Fitting an antibody to an arginine-rich toxin surface

A surface crowded with arginines poses a particular chemical problem. Each arginine ends in a positive charge that must be satisfied by water or a partner, yet carries it on a long, flexible, partly nonpolar stem. The target here, a toxin from an unclassified member of Candidatus Margulisiibacteriota, or possibly one domain of it, presented such a surface beside polar loops and hydrophobic strands.

Target sequence: MKYTFSTHFLERLEERNISIEDVAALVYGEVDTIIVPSKTDEEIYLRLGFIRGKGLAVIVNRVTGVLVTVRRMRTNEERLF

Starting antibody Fv, heavy and light variable domains: VH: QVQLVQSGAEVKKPGSSVKVSCKASGGSFNDYAISWVRQAPGQGLEWMGWIDPVDGDTNYAQKFQGRVIITADESSNTAYMELNSLKSEDTAVYYCAKSDITDFSSSYYYDFTYFDIWGQGTMVTVSS VL: DIVLTQTPLSLPVSLGDQASISCRSSQSLLDSNGNTNLHWYLQKPGQSPKLLIYKYSNRASGVPDRFSGSGSGTDFTLKISRVEAEDLGVYFCSQTSRLPSVTFGAGTKLELK

In silico complex, binder last:
């Protein structure tokens, strides 16, 4: 699937100094990833992975292919690894 | 267990601002949301907004949009609520409260539970 | 916004009475997960609110079994089978089913006759 970016996602990349290459590594499975489906939105899931020691979480719409937002992993998400 | 300890009572003049702190201990600060809820004397509870400490995202109740600023400092495990342009109607006890963050969606990136831990409250009195 | 209407606003009781407090929501509180996120809090005089019941029927840790919650959709009830002095205070219902909207009922004061 080809992914696209929401305006919000692009703002978060700039705010958090995350490169498109880091996003690609996470969403195309170039690193070990954990996928967590949303309980409230059947189209939404979370991709978790470490990029150069930084834990990242990306919210993805699996139907539209939109990357919705990106943030640091929470402590309880890191424990999944 | 998580505990929330708030800053002390404040007396303010109309038109000024107040900033109340809420220091968390126990648990991992970035695993939960901090809400602010106020209660005017003899009145009910009014949700003001919340913050996700992991990235600083906030949501404010419409009534307070433009007057409230909620922030968090992860290094000190402290959340803050600043209310500007104070009026006598803002006289209230201000509580912080925590919820676990449990889910996400395209329209709201976070889902959280009930308020399981509350701070002790901070009385803010606005008078001339 | 979701409006939560509590009745009664004041409930005078004698110790040992059964008490019943209603919370009615302006819309269904059943979320897309199948959860109903209606919660009850007790605020004793001079204290912060404390969680009593979560997800309409689950007692929080340390809450005696004389407290029970029930309901569905828009109508919810908190019952106390035998009121004790420590139960006096104000009961609030609250919803978190329609985030970011978080709302509270106006409260029901449980007080001695």
């Amino acid at each position: 699937m080809k992914y696209t970016f929401s305006t919000h996602f692009l703002e978060r990349l700039e705010e958090r100094n995350i490169s498109i290459e880091d996003v690609a590594a996470l969403v195309y499975g170039e690193v070990d990833t954990i996928i967590v489906p949303s309980k409230t939105d059947e189209e939404i899931y979370l991709r978790l992975g470490f990029i150069r020691g930084k834990g990242l979480a990306v919210i993805v719409n699996r139907v539209t292919g939109v990357l919705v937002t990106v943030r640091r992993m929470r402590t309880n998400e890191e424990r999944l690894f | 267990q998580v505990q929330l300890v708030q800053s002390g009572a404040e007396v303010k003049k109309p038109g000024s601002s107040v900033k109340v702190s809420c220091k968390a201990s126990g648990g991992s600060f970035n695993d939960y949301a901090i809400s602010w809820v106020r209660q005017a004397p003899g009145q009910g509870l009014e949700w003001m907004g919340w913050i996700d400490p992991v990235d600083g995202d906030t949501n404010y109740a419409q009534k307070f949009q433009g007057r409230v600023i909620i922030t968090a400092d992860e290094s000190s495990n402290t959340a803050y609520m600043e209310l500007n342009s104070l009026k006598s109607e803002d006289t209230a006890v201000y509580y912080c409260a925590k919820s676990d963050i449990t889910d996400f969606s395209s329209s709201y990136y976070y889902d959280f539970t009930y308020f399981d831990i509350w701070g002790q409250g901070t009385m803010v009195t606005v008078s001339s | 916004d979701i409006v939560l209407t509590q009745t009664p606003l004041s409930l005078p009781v004698s110790l040992g009475d059964q008490a019943s407090i209603s919370c009615r929501s302006s819309q269904s509180l059943l979320d897309s997960n199948g959860n109903t996120n209606l919660h009850w809090y007790l605020q004793k005089p001079g204290q912060s609110p404390k969680l009593l019941i979560y997800k309409y029927s689950n007692r929080a840790s340390g809450v005696p079994d004389r407290f029970s919650g029930s309901g569905s959709g828009t109508d919810f009830t908190l019952k106390i089978s035998r009121v004790e002095a420590e139960d006096l205070g104000v009961y609030f219902c609250s919803q978190t089913s329609r985030l970011p909207s978080v709302t509270f009922g106006a409260g029901t004061k449980l007080e001695l006759k």

Binder residues are prefixed H: or L: and numbered sequentially along each chain, not by an antibody scheme; target residues have no prefix. All structures and effects on binding were computed predictions, not measurements. Each trial mutated the baseline, the best design so far.

In the first trial, the effect of H:D31A+H:S105T on binding was a predicted reduction. H:Asp31, in CDR-H1, had packed against Thr75 and Asn76 and hydrogen-bonded to their backbone, while H:Ser105, in CDR-H3, only grazed the target. Alanine cannot make side-chain hydrogen bonds, but the variant could not be placed reliably and the cause remained uncertain. The starting design stayed the baseline.

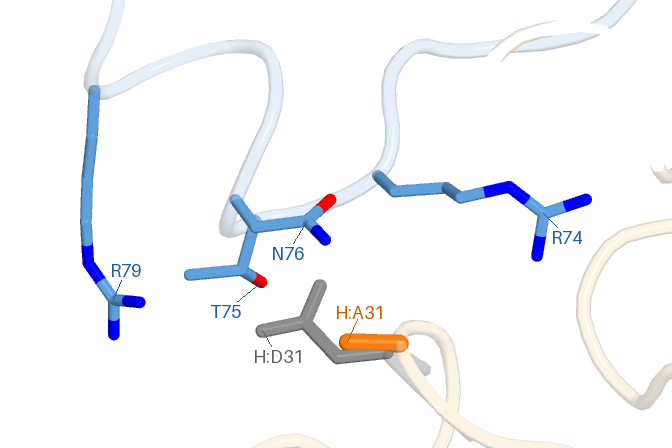
H:D31A near Thr75 and Asn76, with the old side chain gray, the new one orange and target residues blue. Throughout, dashed lines are the polar contacts of just the one model drawn; the text goes by what most predictions agree on, which may be fewer bonds.

For the H:D52Y+H:T102E variant, the interface was predicted to bind worse. H:Asp52, in CDR-H2, had formed a salt bridge with Arg74, whereas tyrosine found no stable contact. H:Glu102, in CDR-H3, gained a salt bridge to Lys39, but the binder shifted and some CDR-H1 contacts with Thr75 and Asn76 were lost. The new ion pair apparently did not compensate, and both mutations were dropped.

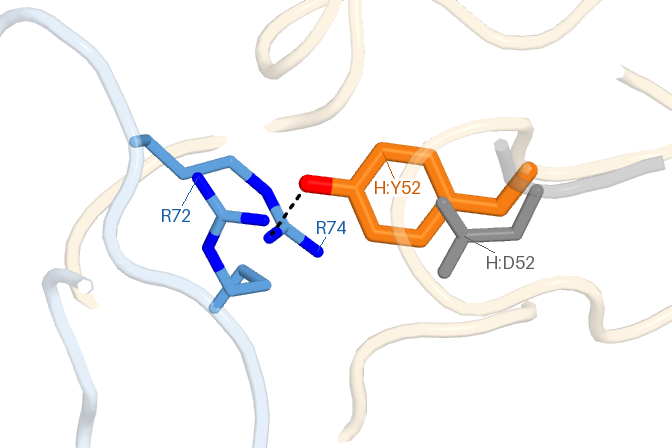
H:D52Y near Arg72 and Arg74, with the old binder laid onto the new pose.

With H:S28G+H:V54L in place, the binder was predicted to bind better. Glycine gave up the packing of H:Ser28, in CDR-H1, against Thr75. In CDR-H2, leucine kept valine's packing on Arg72 and Arg74 and its backbone hydrogen bond to Arg72, and also reached Arg71. A longer nonpolar side chain plausibly suited the arginine stems, although neither mutation was tested alone. This variant became the baseline.

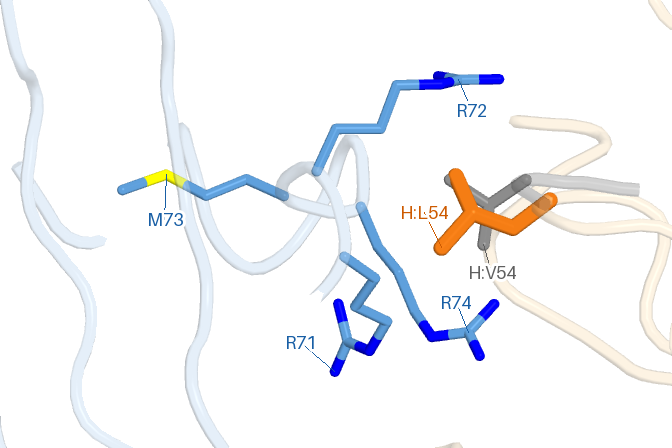
H:V54L beside Arg71, Arg72, Met73 and Arg74.

H:D31N+H:L54G seemed, in the model, to diminish affinity greatly. The pair removed the charge facing Thr75 and Asn76 along with the side chain lying against Arg71, Arg72 and Arg74. No dependable arrangement of the complex emerged, and this trial alone could not apportion the loss. The baseline stood.

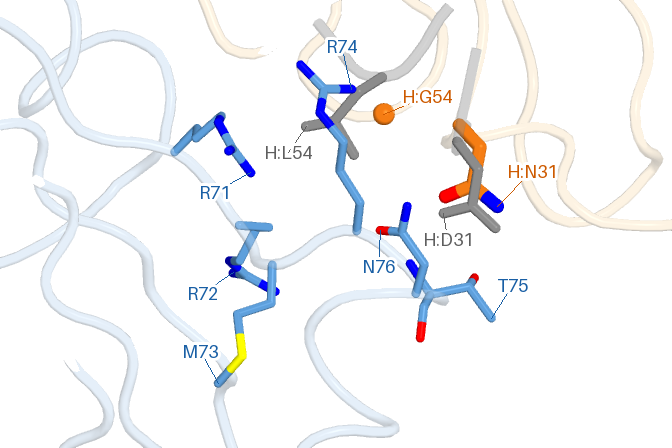
H:D31N+H:L54G with the target stretch from Arg71 to Asn76.

The predicted effect of H:D31N+H:Y108G, judged against the baseline, was roughly neutral. Asparagine preserved the hydrogen bonds to the backbone of Thr75 and Asn76, suggesting that position 31 could work without a charge. In CDR-H3, glycine surrendered tyrosine's packing on His8 and Val68, while H:Asp57 gained a salt bridge to Arg16. With no clear advantage, the pair was not kept.

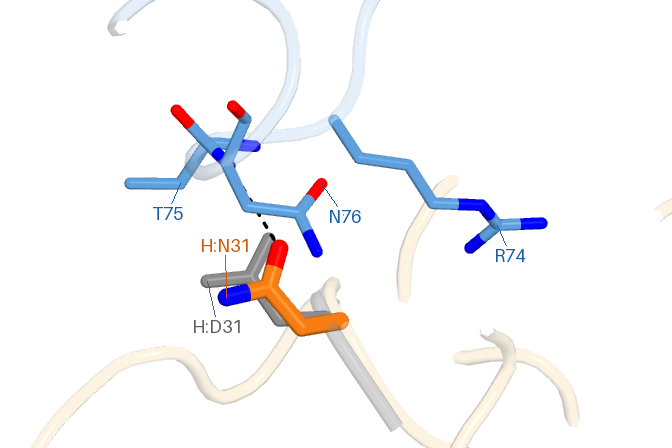
H:D31N near Arg74, Thr75 and Asn76.

For the single mutant H:L54G, the interface was predicted to bind far worse, and it was discarded. The model could no longer settle on a placement for the binder. Glycine removes the packing against the arginines and also loosens the backbone, either of which could have mattered. This mutation was enough to account for the loss seen with H:D31N+H:L54G.

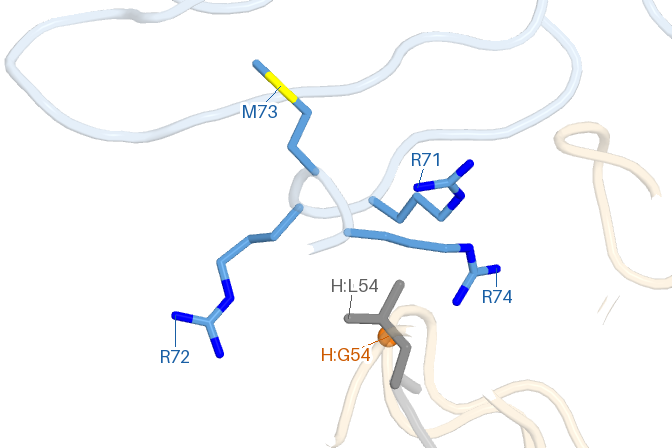
H:L54G beside Arg71, Arg72 and Arg74.

With H:L54G+L:N33G in place, the binder was expected to bind far worse. L:Asn33, in CDR-L1, had rested against Thr40, but the variant gave no trustworthy structure. Since H:L54G alone had done comparable damage, the trial revealed little about the light chain. The baseline was unchanged.

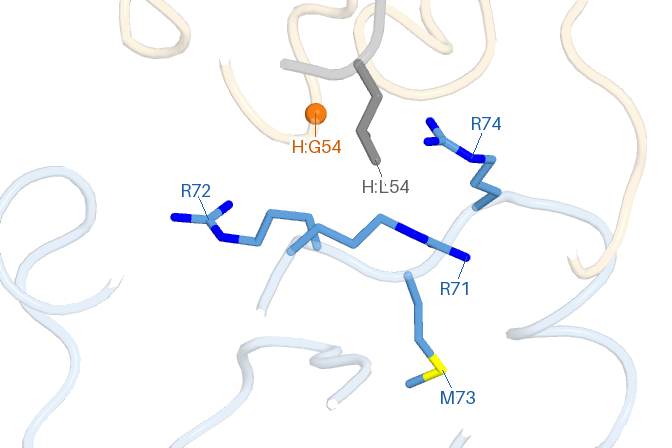
H:L54G with target residues Arg71 through Arg74.

H:F104L+H:Y108L appeared to leave predicted affinity about intact. H:Phe104, in CDR-H3, had packed against Pro37, Ser38, Ile44, Leu46 and Ile59, whereas leucine only brushed the target. H:Leu108 lost the contacts with His8 and Val68. So much packing vanished at so little cost that these aromatic rings seemed dispensable, a result the contacts did not explain. Neither mutation was retained.

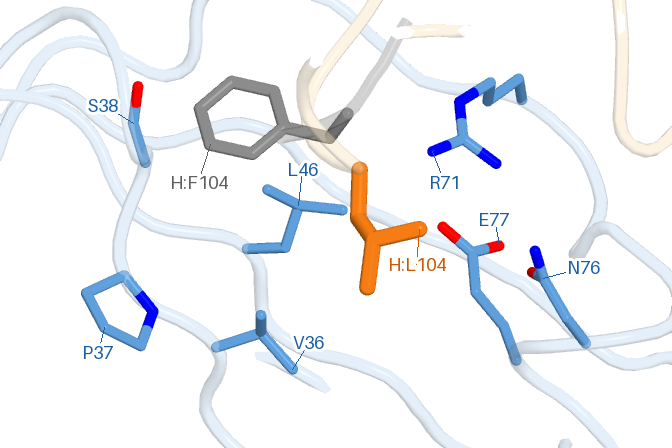
H:F104L near Val36, Pro37, Ser38, Leu46 and Arg71.

The effect of H:D55E+H:Y108F was a predicted improvement. H:Asp55, in CDR-H2, had formed a salt bridge with Arg16. Glutamate, one methylene longer, kept it while adding a salt bridge to Arg72 and a hydrogen bond to that residue's backbone. H:Asp57 also engaged Arg16, whereas H:Phe108 made no lasting contact. The longer acid was the likelier source of the gain, though it was not isolated, and both mutations entered the baseline.

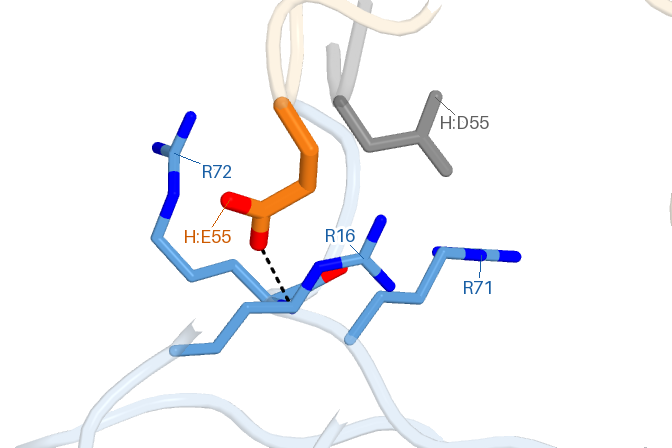
H:D55E among Arg16, Arg71 and Arg72.

For the H:G28S+H:D31H variant, computed binding was far worse, and no reliable complex was found. Serine restored the starting residue at position 28, while histidine put a bulky ring where aspartate had met the backbone of Thr75 and Asn76. The ring may have fitted poorly where asparagine had been tolerated, but the two effects could not be separated. The baseline stood.

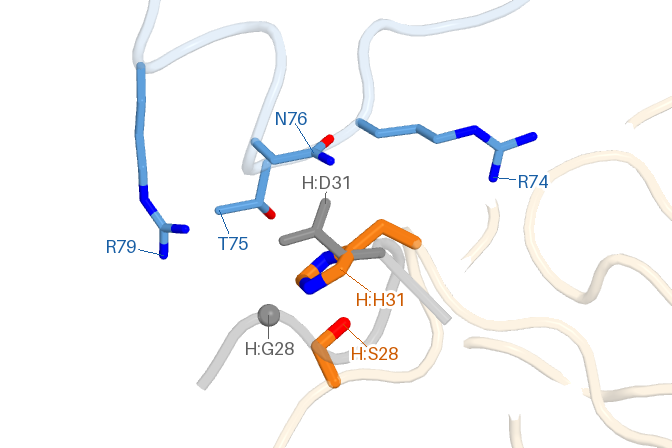
H:G28S+H:D31H near Arg74, Thr75, Asn76 and Arg79.

With H:G28A+H:D52E in place, the binder was predicted to bind far worse. Alanine packed on Thr75 and glutamate retained the salt bridge to Arg74. However, H:Asn30 lost its hydrogen bonds to Thr75, and H:Leu54 lost contact with Arg71. Added bulk at either position may have displaced these neighbors even though the ion pair survived. Both mutations were set aside.

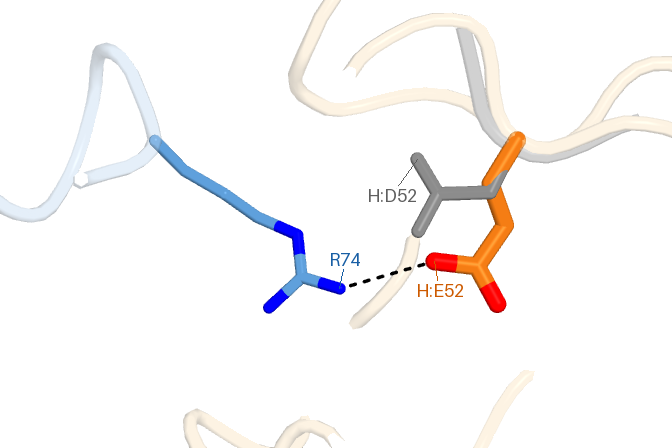
H:D52E opposite Arg74.

H:T102W seemed to diminish modelled affinity. Threonine had scarcely reached Lys39, and the tryptophan variant made a hydrogen bond to it through the binder's backbone. The large indole gained no packing, so it may have been poorly accommodated, but the contacts offered no clear reason for the loss. The baseline kept threonine.

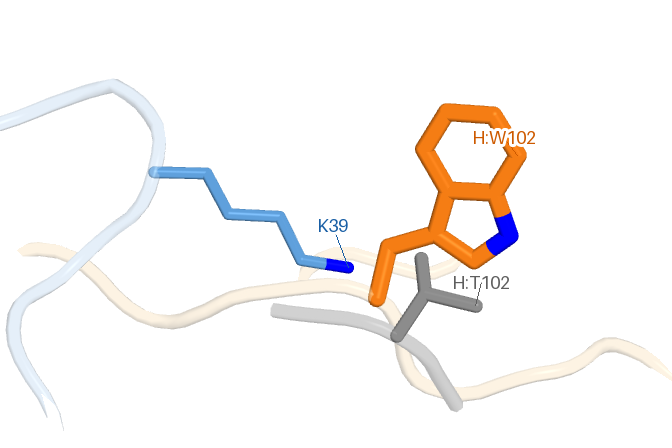
H:T102W near Lys39.

The effect of H:E55Q+H:Y109M was a large predicted reduction. Glutamine kept the hydrogen bond to the Arg72 backbone but, being neutral, lost the salt bridges to Arg16 and Arg72. Contacts made by H:Asn30 and H:Leu54 also gave way. Methionine, in CDR-H3, still packed on His8 and added Val68, which left the missing charge as the more probable cause. The pair was not carried forward.

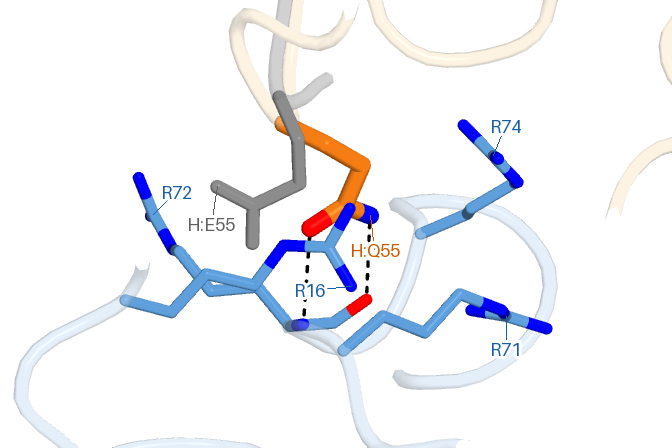
H:E55Q among Arg16, Arg71, Arg72 and Arg74.

For the H:N30E variant, the interface was predicted to bind far worse. Glutamate at this CDR-H1 position kept hydrogen bonds to Arg74 and the Thr75 side chain but lost the one to the Thr75 backbone, perhaps because it lacks asparagine's amide donor. H:Glu55 turned from Arg72 to Arg71, and H:Leu54 lost its backbone bond to Arg72. Extra negative charge was thus not automatically useful on this basic surface, and asparagine stayed.

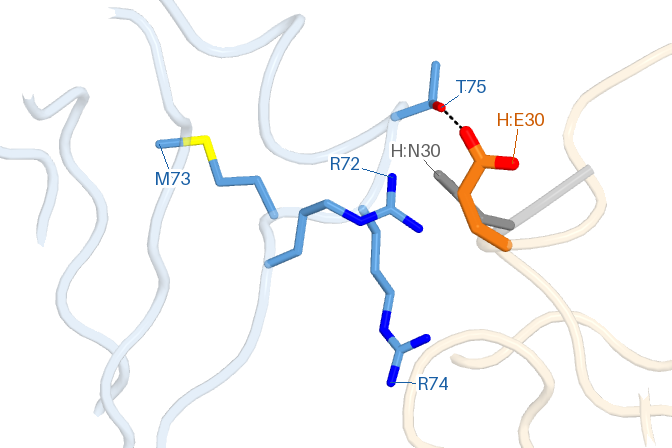
H:N30E beside Arg72, Met73, Arg74 and Thr75.

With H:T102Y in place, the binder was expected to bind better. Tyrosine packed against Lys39 and Thr40, where threonine had made only glancing contact, and L:Asn33 gained a hydrogen bond to the Thr40 backbone. Since tryptophan had fared worse, the benefit presumably came from the fit of the smaller phenolic ring and not from size or aromaticity alone. This variant became the baseline.

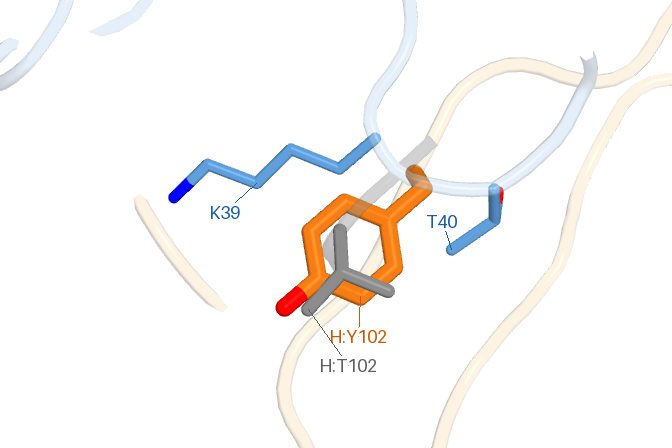
H:T102Y beside Lys39 and Thr40, with the old binder laid onto the new pose.

H:D103R seemed to diminish predicted affinity sharply. H:Asp103, in CDR-H3, had begun near Ser38 and Thr40, but in this baseline it packed on Ile59 and paired with Arg71, despite the like charge of nearby Glu77. Arginine merely skimmed Ser38 and Thr40, and H:Phe104 and H:Ser105 lost hold of Asp41. Repulsion from Arg71, or added bulk, probably dislodged the loop. Aspartate was retained.

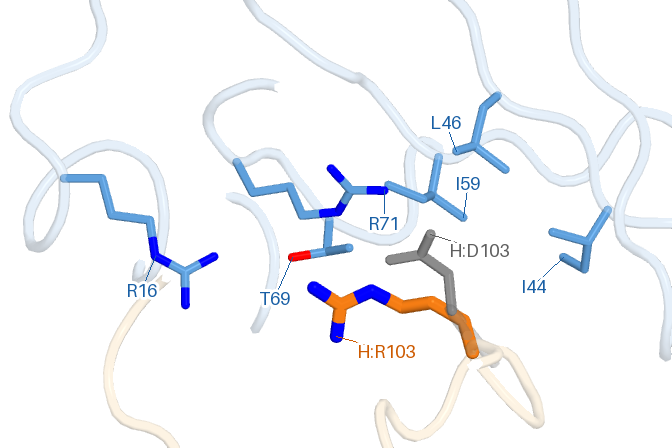
H:D103R with Arg16, Ile44, Leu46, Ile59, Thr69 and Arg71.

The computed effect of H:D52Q+H:L54F on binding was a large reduction. Glutamine removed the charge that paired with Arg74, and phenylalanine put a rigid ring where leucine had fitted against the arginines. Either could have been responsible, and the modelled complex was too uncertain to tell. The baseline stood.

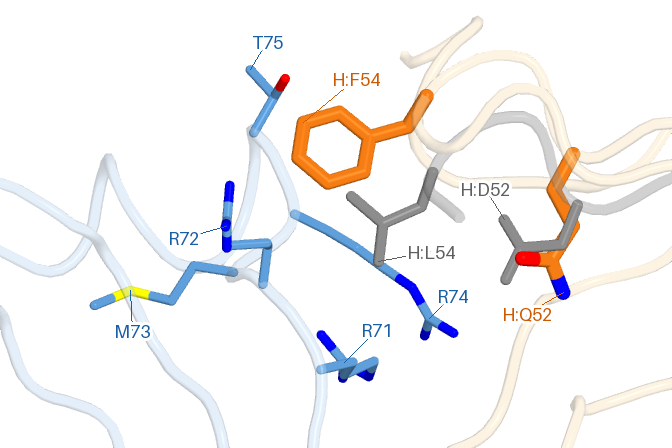
H:D52Q+H:L54F with the target stretch from Arg71 to Thr75.

For the H:G28T+H:E55D variant, the interface was predicted to bind far worse. Threonine packed on Thr75, while the shorter acid kept Arg16 but no longer reached Arg72. The binder shifted, costing H:Asn30 its bond to the Thr75 backbone and H:Tyr102 its packing on Thr40. This agreed with a preference for glutamate at position 55, although threonine may have contributed. Neither mutation was kept.

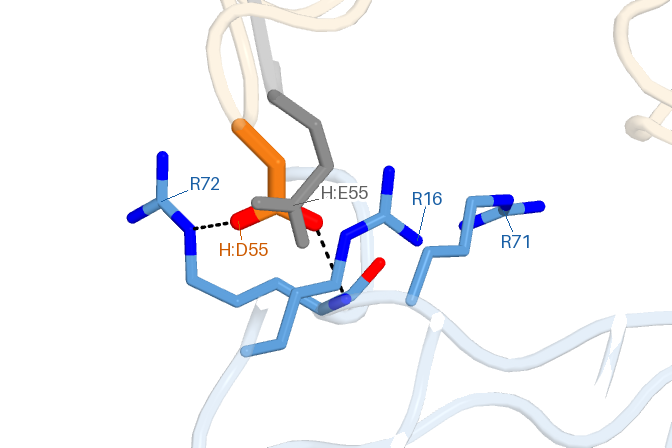
H:E55D among Arg16, Arg71 and Arg72.

The best design overall carried H:S28G+H:V54L+H:D55E+H:T102Y+H:Y108F. It was predicted to bind far better than the starting antibody, with moderate confidence in the modelled interface.

Final sequence: VH: QVQLVQSGAEVKKPGSSVKVSCKASGGGFNDYAISWVRQAPGQGLEWMGWIDPLEGDTNYAQKFQGRVIITADESSNTAYMELNSLKSEDTAVYYCAKSDIYDFSSSFYYDFTYFDIWGQGTMVTVSS VL: DIVLTQTPLSLPVSLGDQASISCRSSQSLLDSNGNTNLHWYLQKPGQSPKLLIYKYSNRASGVPDRFSGSGSGTDFTLKISRVEAEDLGVYFCSQTSRLPSVTFGAGTKLELK

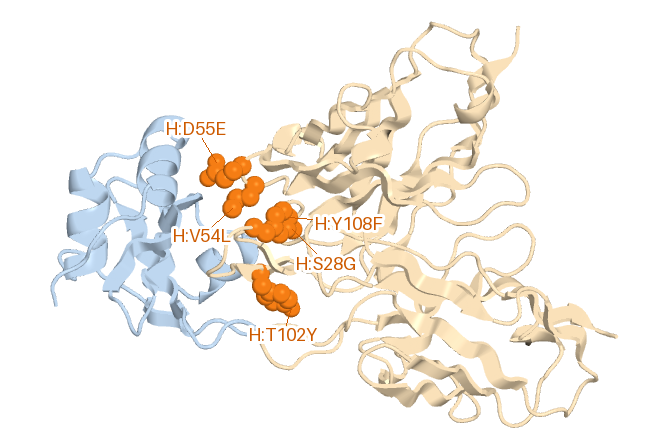
The whole final complex, with the target pale blue, the binder pale orange and side chains that differ from the start as orange spheres.

The predictions favored an acidic CDR-H2 with a nonpolar side chain at its center. H:Leu54 lay against Arg71, Arg72 and Arg74, with H:Asp52 pairing with Arg74 and the longer H:Glu55 spanning Arg16 and Arg72. H:Asp57 and the framework residue H:Glu74 added salt bridges, though neither was mutated. At Thr75 and Asn76, the models preferred compact hydrogen-bonding residues: asparagine at H:30 and aspartate or asparagine at H:31. Glycine at H:28 accompanied the better designs but was never tested alone. In CDR-H3, they favored tyrosine at H:102 against Lys39 and Thr40, and aspartate at H:103 facing Arg71, while H:104 and H:108 appeared more forgiving.

The clearest choices to avoid, each predicted to be harmful on its own, were glycine at H:54, glutamate at H:30, tryptophan at H:102 and arginine at H:103. Paired mutations also argued against replacing H:Asp52, neutralizing or shortening H:Glu55, and putting alanine or histidine at H:31. In these models the target rewarded acids of the right length in the right place, supported by close packing against its basic side chains.